Biochemist: The target is an ASCH domain-containing protein from Bosea.

Target sequence: MVAYSFNKRFVEPIATGHPATGVVKRQTIRADRARHARPGELLQIYQGMRTKHCHKIIADPVCVAVEPVRMALAGMCYVHFLGRDQFFHVPRQLDDFARRDGFLHWAELQAFWHAAHPESSDPEARFTGVLICWEPAR

Starting minibinder: NAREDEQLAEIAELSQGSPEIKQFRERAVRAFNRIVAAVRGRSAAVRRRTRQRARRQLISDVRHFLRSHGKPLKIPDSQ

Modelled complex:
């Protein structure tokens, strides 16, 4: 079982859906590391992990996919799903992806990434990591 | 370098006849041109390094896109 911590901005998108789009956030993008979830494992989804205000956002969901991704977040933007060798690069594709990730649209996702990772505002920078997807346990 | 010139020529050739591949390539070229333009006032060494790096990134992005559309480059990357 693997735990993931989220910024408070994602609590409502994860729990009930984004107030402007209605889309429920069921995915996260993380840096590659030794231990991520595997399909079929339960996830623990927290706000404020390792703080005194730590709490679960939803009942433990099931991981349904973990796939390697590469992203370009400035200049020519895209999301490249490395395992299935597919690109999202057209504005509607990028906006749809951003909404699934808990944002209003791609521009808001970009701003969040540029603020959290200033290097991502470099048009030559590429982020490589994993996309982790979940569904309610049922 | 000469290998990168050949890769760019192959990219241009493979982009013909596919509007989506042509559009992706054109967007990548525009991004390259903006990167090069941003260093126009810098030293010759900085301009050269930036152009070389941005060119490799352009080739890498379009190579991966072409492969995802069943059109892998025949000219391989080299050290």
């Amino acid at each position: 079982m693997v735990a993931y911590s989220f910024n408070k901005r994602f609590v409502e998108p994860i729990a009930t859906g984004h107030p402007a789009t209605g889309v429920v956030k069921r995915q996260t993008i993380r840096a590659d590391r030794a231990r991520h979830a595997r399909p079929g494992e339960l996830l623990q989804i927290y706000q404020g992990m390792r703080t005194k205000h730590c709490h679960k956002i939803i009942a433990d969901p099931v991981c349904v996919a973990v796939e390697p991704v590469r992203m370009a977040l400035a200049g020519m933007c895209y999301v490249h799903f490395l395992g299935r060798d597919q690109f999202f690069h057209v504005p509607r594709q990028l906006d749809d992806f951003a909404r699934r990730d808990g944002f209003l649209h791609w521009a808001e996702l970009q701003a969040f990434w540029h603020a959290a990772h200033p290097e991502s505002s470099d048009p030559e920078a590429r982020f490589t990591g994993v996309l982790i997807c979940w569904e309610p346990a049922r | 370098n000469a290998r990168e010139d050949e890769q760019l020529a192959e990219i241009a050739e493979l982009s013909q006849g596919s509007p989506e591949i042509k559009q992706f390539r054109e967007r990548a070229v525009r991004a390259f041109n903006r990167i090069v333009a941003a260093v126009r006032g810098r030293s010759a060494a900085v301009r050269r390094r930036t152009r070389q790096r941005a060119r490799r990134q352009l080739i890498s992005d379009v190579r991966h896109f072409l492969r995802s559309h069943g059109k892998p480059l025949k000219i391989p990357d080299s050290q």

Structural biologist: All structures and binding outcomes here are computed, and none has been measured.

Biochemist: In the first trial, would the binder with the mutation Ser60Gly bind the target better or worse than the starting design?

Structural biologist: Far worse, by prediction. Ser60, in helix 3, only grazes target Arg70, and glycine makes no steady contact. Binder Glu20 and Arg27 also lose hydrogen bonds to target His89. Glycine may loosen the helix. The starting design remains the current lead.

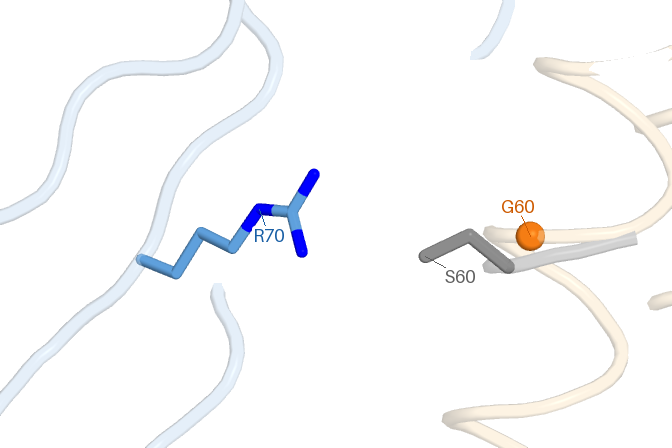
Ser60Gly near target Arg70, with the old side chain gray, the new one orange and target residues blue. Dashes in these pictures mark polar contacts in a single prediction; the text goes by what most predictions agree on, which may be fewer bonds.

Biochemist: Is the Glu13Arg version a better binder than the current lead?

Structural biologist: Yes, it is predicted to be, and it becomes the lead. Neither side chain at this helix 1 position holds a target contact, yet binder Phe24 gains packing against target Tyr78, and binder Ala28 against target Met76. Any benefit seems indirect, and the contacts don't reveal its cause.

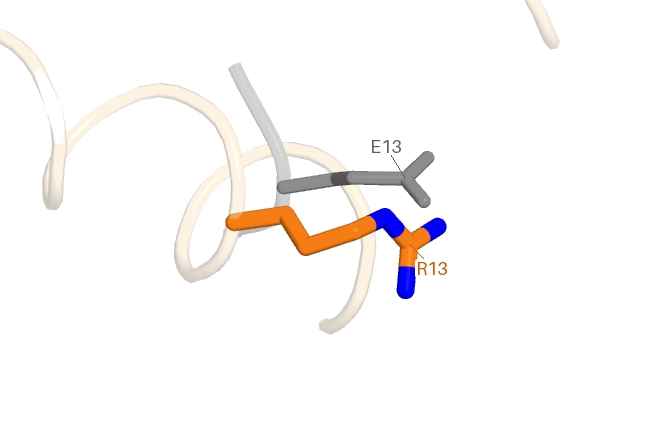
Glu13Arg, with no target residue close enough to draw.

Biochemist: Is Arg27Gln, in helix 2, worth pursuing for binding?

Structural biologist: Yes, predicted binding improves, so it is carried forward. Glutamine keeps arginine's hydrogen bonds to target His89 and its backbone, while its packing moves from target Val90 to Met76. The shorter, neutral side chain may fit better here, although binder Glu20 loses its bond to His89.

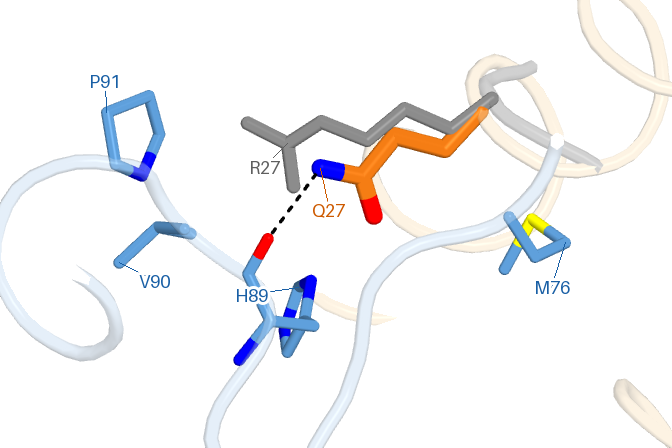
Arg27Gln with target Met76, His89, Val90 and Pro91.

Biochemist: Would the variant with Gln57Asn, in helix 3, bind better or worse?

Structural biologist: Neither; the prediction is about the same, and Gln57 stays. Glutamine rests against target Arg126, whereas the shorter asparagine hydrogen-bonds to target Glu124. Binder Arg53 loses its salt bridge to that glutamate, so gain and loss may cancel.

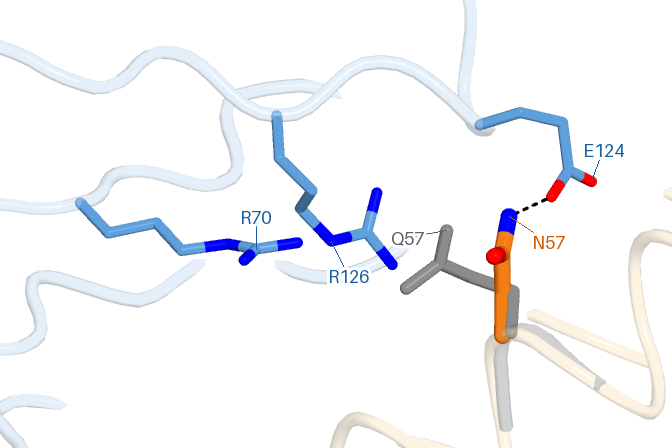
Gln57Asn with target Arg70, Glu124 and Arg126.

Biochemist: Is the Phe24Ser version a better binder?

Structural biologist: No, a poorer one in the model. From helix 2, the phenylalanine ring lies against target Met76, Tyr78, Phe87 and His89. Serine keeps none of this, and the binder adopts a different pose. The ring probably anchors it on this largely hydrophobic patch, and the lead retains it.

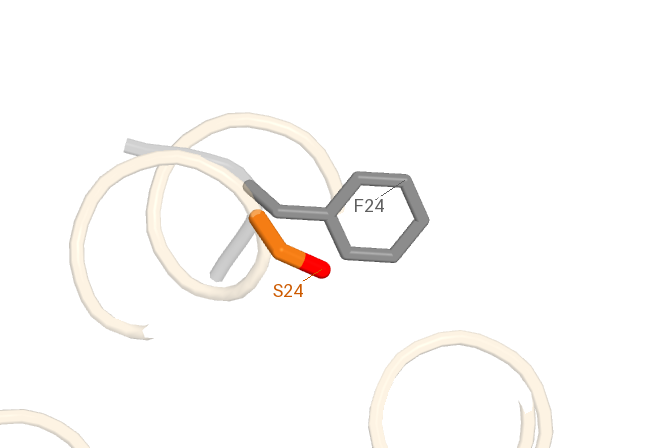
Phe24Ser, with the old binder laid onto the new pose and no target residue close enough to draw.

Biochemist: Is Ser68Asp worth pursuing?

Structural biologist: No, it is expected to bind far worse. Both residues sit against target Asp85 and Phe87 from helix 3, but aspartate puts a negative charge beside Asp85, probably causing repulsion. Binder Phe24 also loses target Tyr78. New polar contacts from binder Asp61 and His64 to target Arg70 don't compensate.

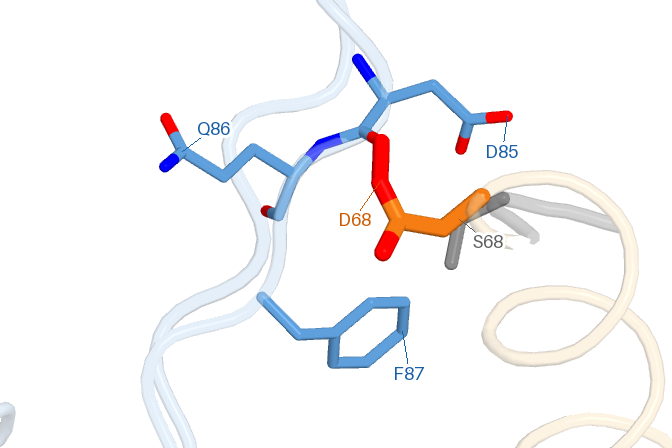
Ser68Asp with target Asp85, Gln86 and Phe87.

Biochemist: Would the Ala28Val variant bind better or worse than the current lead?

Structural biologist: Far worse, as computed. Ala28, in helix 2, nestles against target Met76. The valine variant has no reliable pose, so its contacts are unknown. My inference is that a branched side chain is too bulky here, and valine also suits helices less well.

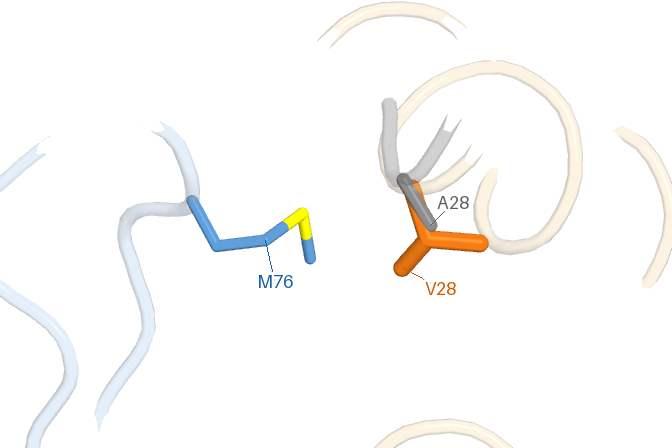
Ala28Val beside target Met76, with the variant laid onto the earlier design's pose.

Biochemist: Is the Phe65Asn version a better binder?

Structural biologist: No, it is predicted to be much poorer. Phe65, in helix 3, presses against target Phe87 and His89. Asparagine makes no lasting contact, and the pose changes. A small polar group apparently cannot replace the ring's broad packing surface.

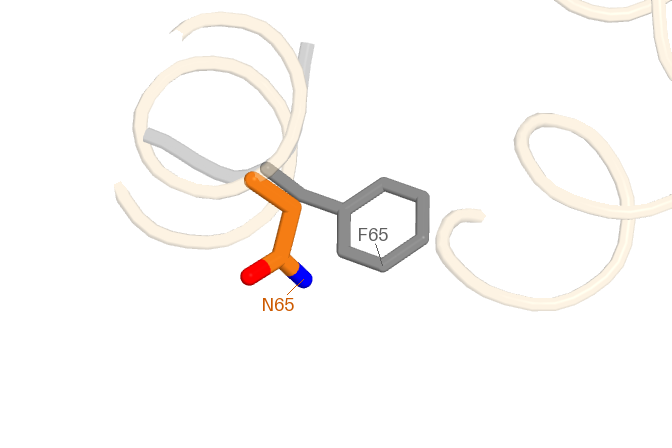
Phe65Asn, with the old binder laid onto the new pose and no target residue close enough to draw.

Biochemist: And is Phe65Tyr worth pursuing?

Structural biologist: Not for binding, which is essentially unchanged in the model. Tyrosine preserves the packing against target Phe87 and His89 and adds a hydrogen bond to His89. That suggests the ring matters more than the extra bond. The lead keeps phenylalanine.

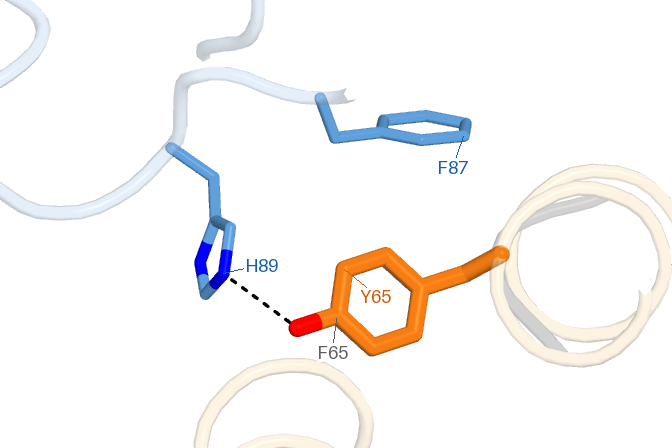
Phe65Tyr with target Phe87 and His89.

Biochemist: Would the Gln57Leu variant bind better or worse?

Structural biologist: Better, by prediction, and the mutation joins the lead. Glutamine packs against target Arg126, while leucine covers Glu124 too, plausibly using the nonpolar stems of those charged side chains. Binder Glu20 regains its bond to target His89, and binder Gln27 switches its hydrogen bonding from His89 to the backbone of target Cys77.

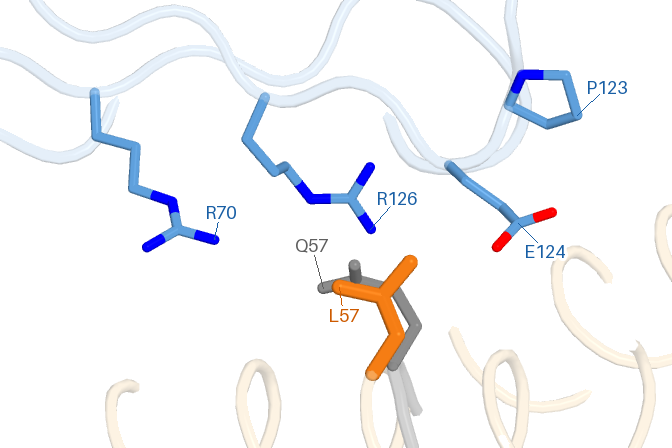
Gln57Leu with target Arg70, Pro123, Glu124 and Arg126.

Biochemist: Does Ser78Asp improve on the current lead?

Structural biologist: No, their predictions are on par. This binder loop position has no steady target contact with either residue, which may be why the added charge makes little difference. Serine stays.

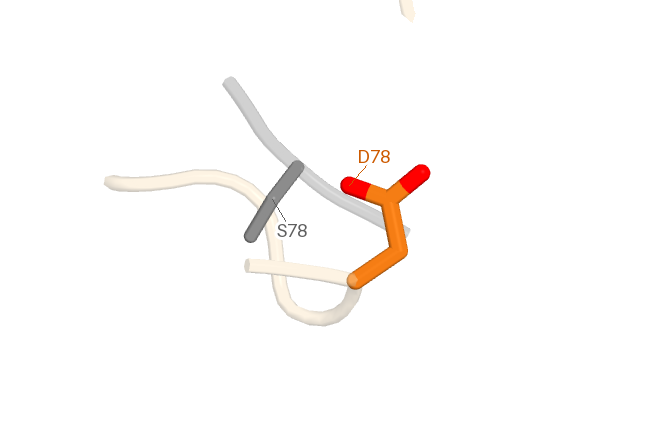
Ser78Asp, with no target residue close enough to draw.

Biochemist: Is the reversal Gln27Arg worth pursuing?

Structural biologist: Not for binding; it is computed to be about the same, so glutamine stays. Both touch target Met76, and arginine trades the bond to target Cys77's backbone for one to His89. Glutamine's earlier advantage isn't evident with binder Leu57 present, so it may depend on context.

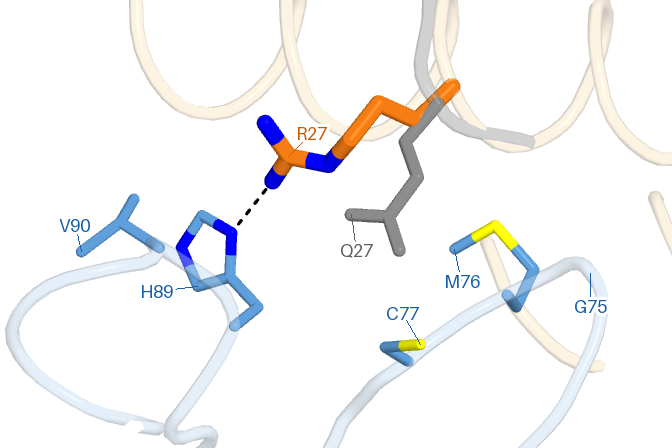
Gln27Arg with target Gly75, Met76, Cys77, His89 and Val90.

Biochemist: Would the Arg34Thr variant bind better or worse?

Structural biologist: Neither, according to the model, and the lead stands. Arg34, in helix 2, just brushes target Gly75, and threonine has no steady contact. There seems to be little to lose at this edge.

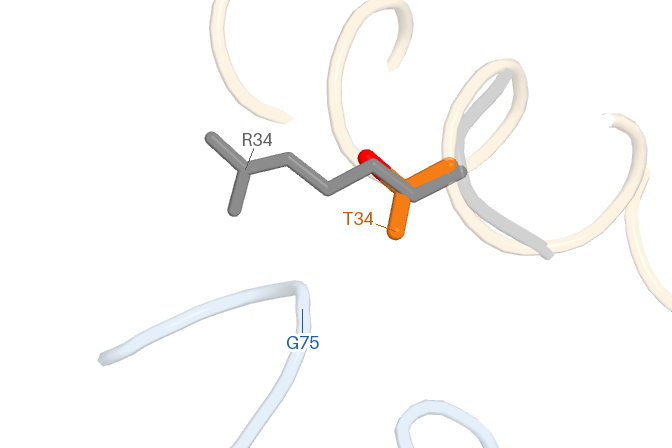
Arg34Thr with target Gly75.

Biochemist: Is the Gln23Glu version a better binder?

Structural biologist: No, it is predicted to be comparable, and the lead keeps glutamine. Gln23, in helix 2, skims target Val90 and Pro91. Glutamate loses that marginal touch, which apparently contributes little.

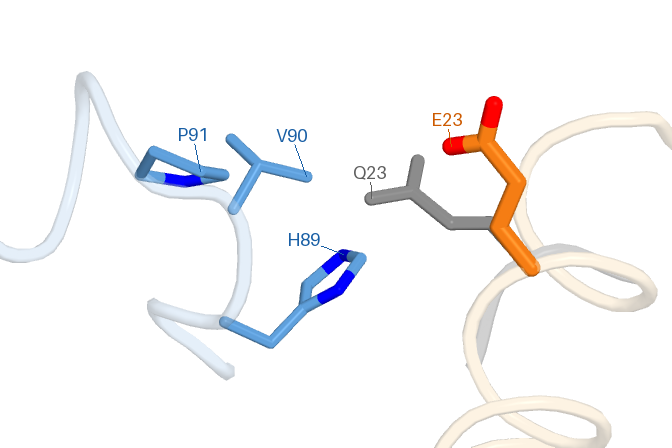
Gln23Glu with target His89, Val90 and Pro91.

Biochemist: Is Ala31Ser worth pursuing?

Structural biologist: Not for binding, where the prediction hardly moves. Both side chains tuck against target Gly75 and Met76 from helix 2. Serine is presumably small enough to fit, but its hydroxyl gains no bond to the target. Alanine stays.

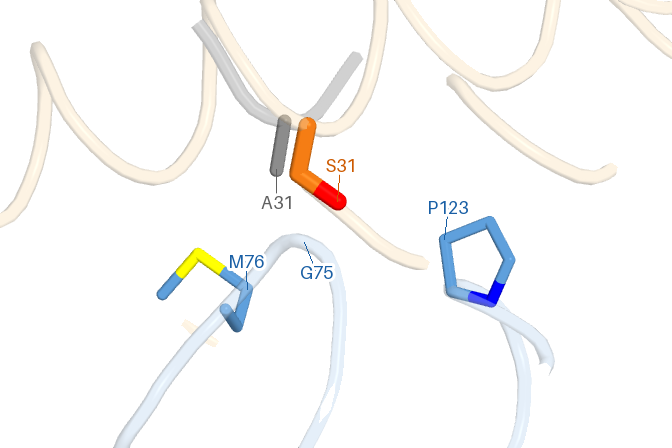
Ala31Ser with target Gly75, Met76 and Pro123.

Biochemist: Would the Ser68Trp variant bind better or worse?

Structural biologist: Far worse, the model says. Tryptophan keeps serine's contacts with target Asp85 and Phe87 and adds Gln86. However, binder His64 shifts from Phe87 to target Arg70 and His80, while binder Glu20 and Gln27 lose their hydrogen bonds to the target. The bulk probably disturbs the fit; with aspartate also faring poorly, this site seems to prefer something small and neutral.

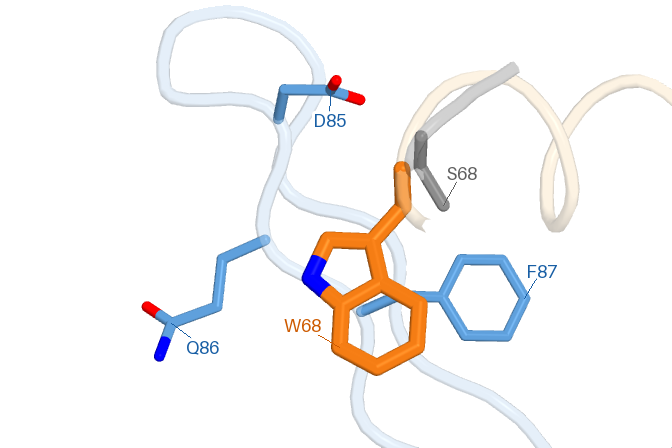
Ser68Trp with target Asp85, Gln86 and Phe87.

Biochemist: Is the Leu57Glu version a better binder than the current lead?

Structural biologist: No, a poorer one by prediction. Glutamate forms a salt bridge with target Arg126 but gives up leucine's packing against Glu124 and Arg126. Binder Glu20 loses its bond to target His89, and binder Gln27 returns from target Cys77 to His89. Nonpolar coverage seems more valuable than the salt bridge, and nearby Glu124 may repel the new charge.

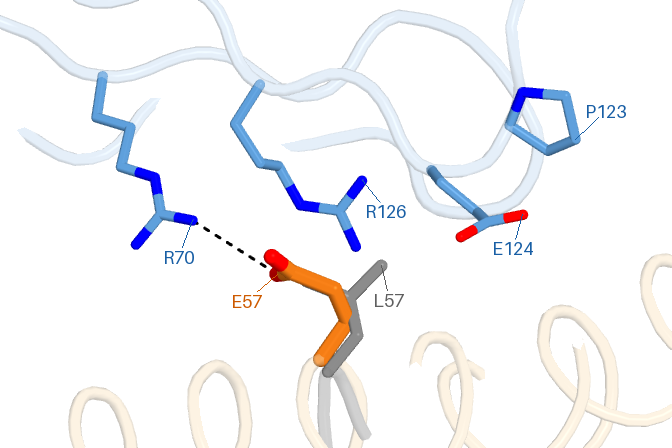
Leu57Glu with target Arg70, Pro123, Glu124 and Arg126.

Biochemist: Which design is best overall?

Structural biologist: The one carrying Glu13Arg, Arg27Gln and Gln57Leu. It is predicted to bind far better than the start, with a confidently modelled interface.

Final sequence: NAREDEQLAEIARLSQGSPEIKQFREQAVRAFNRIVAAVRGRSAAVRRRTRQRARRLLISDVRHFLRSHGKPLKIPDSQ

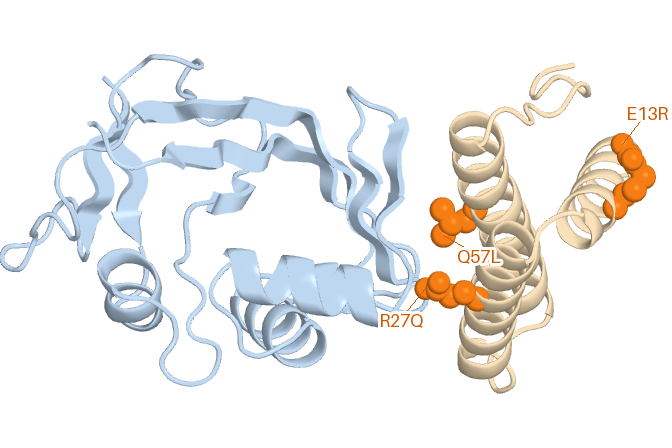
The final complex, with the target pale blue, the binder pale orange and side chains that differ from the start as orange spheres.

Biochemist: So what does this target want from a binder?

Structural biologist: The predictions favor helices 2 and 3 presenting aromatic rings to the target patch of Met76, Tyr78, Phe87 and His89: phenylalanine at binder position 24, and phenylalanine or tyrosine at 65. Around them, they favor small residues, with alanine at 28, alanine or serine at 31, and serine at 68. Leucine does best of those tried at 57, across target Glu124 and Arg126. Position 27 accepts glutamine or arginine, and arginine at 13 seems to help indirectly.

The modelled interface also has salt bridges from binder Arg53, Asp61 and Arg67 to target Glu124, Arg126 and Asp85 respectively, though no trial mutates those binder residues. Binder positions 23, 34 and 78 tolerate the changes tried.

The predictions argue against replacing either ring with a small polar residue, adding bulk at 28 or 68, putting glycine at 60, and placing negative charge at 57 or 68, beside the target's own acidic residues.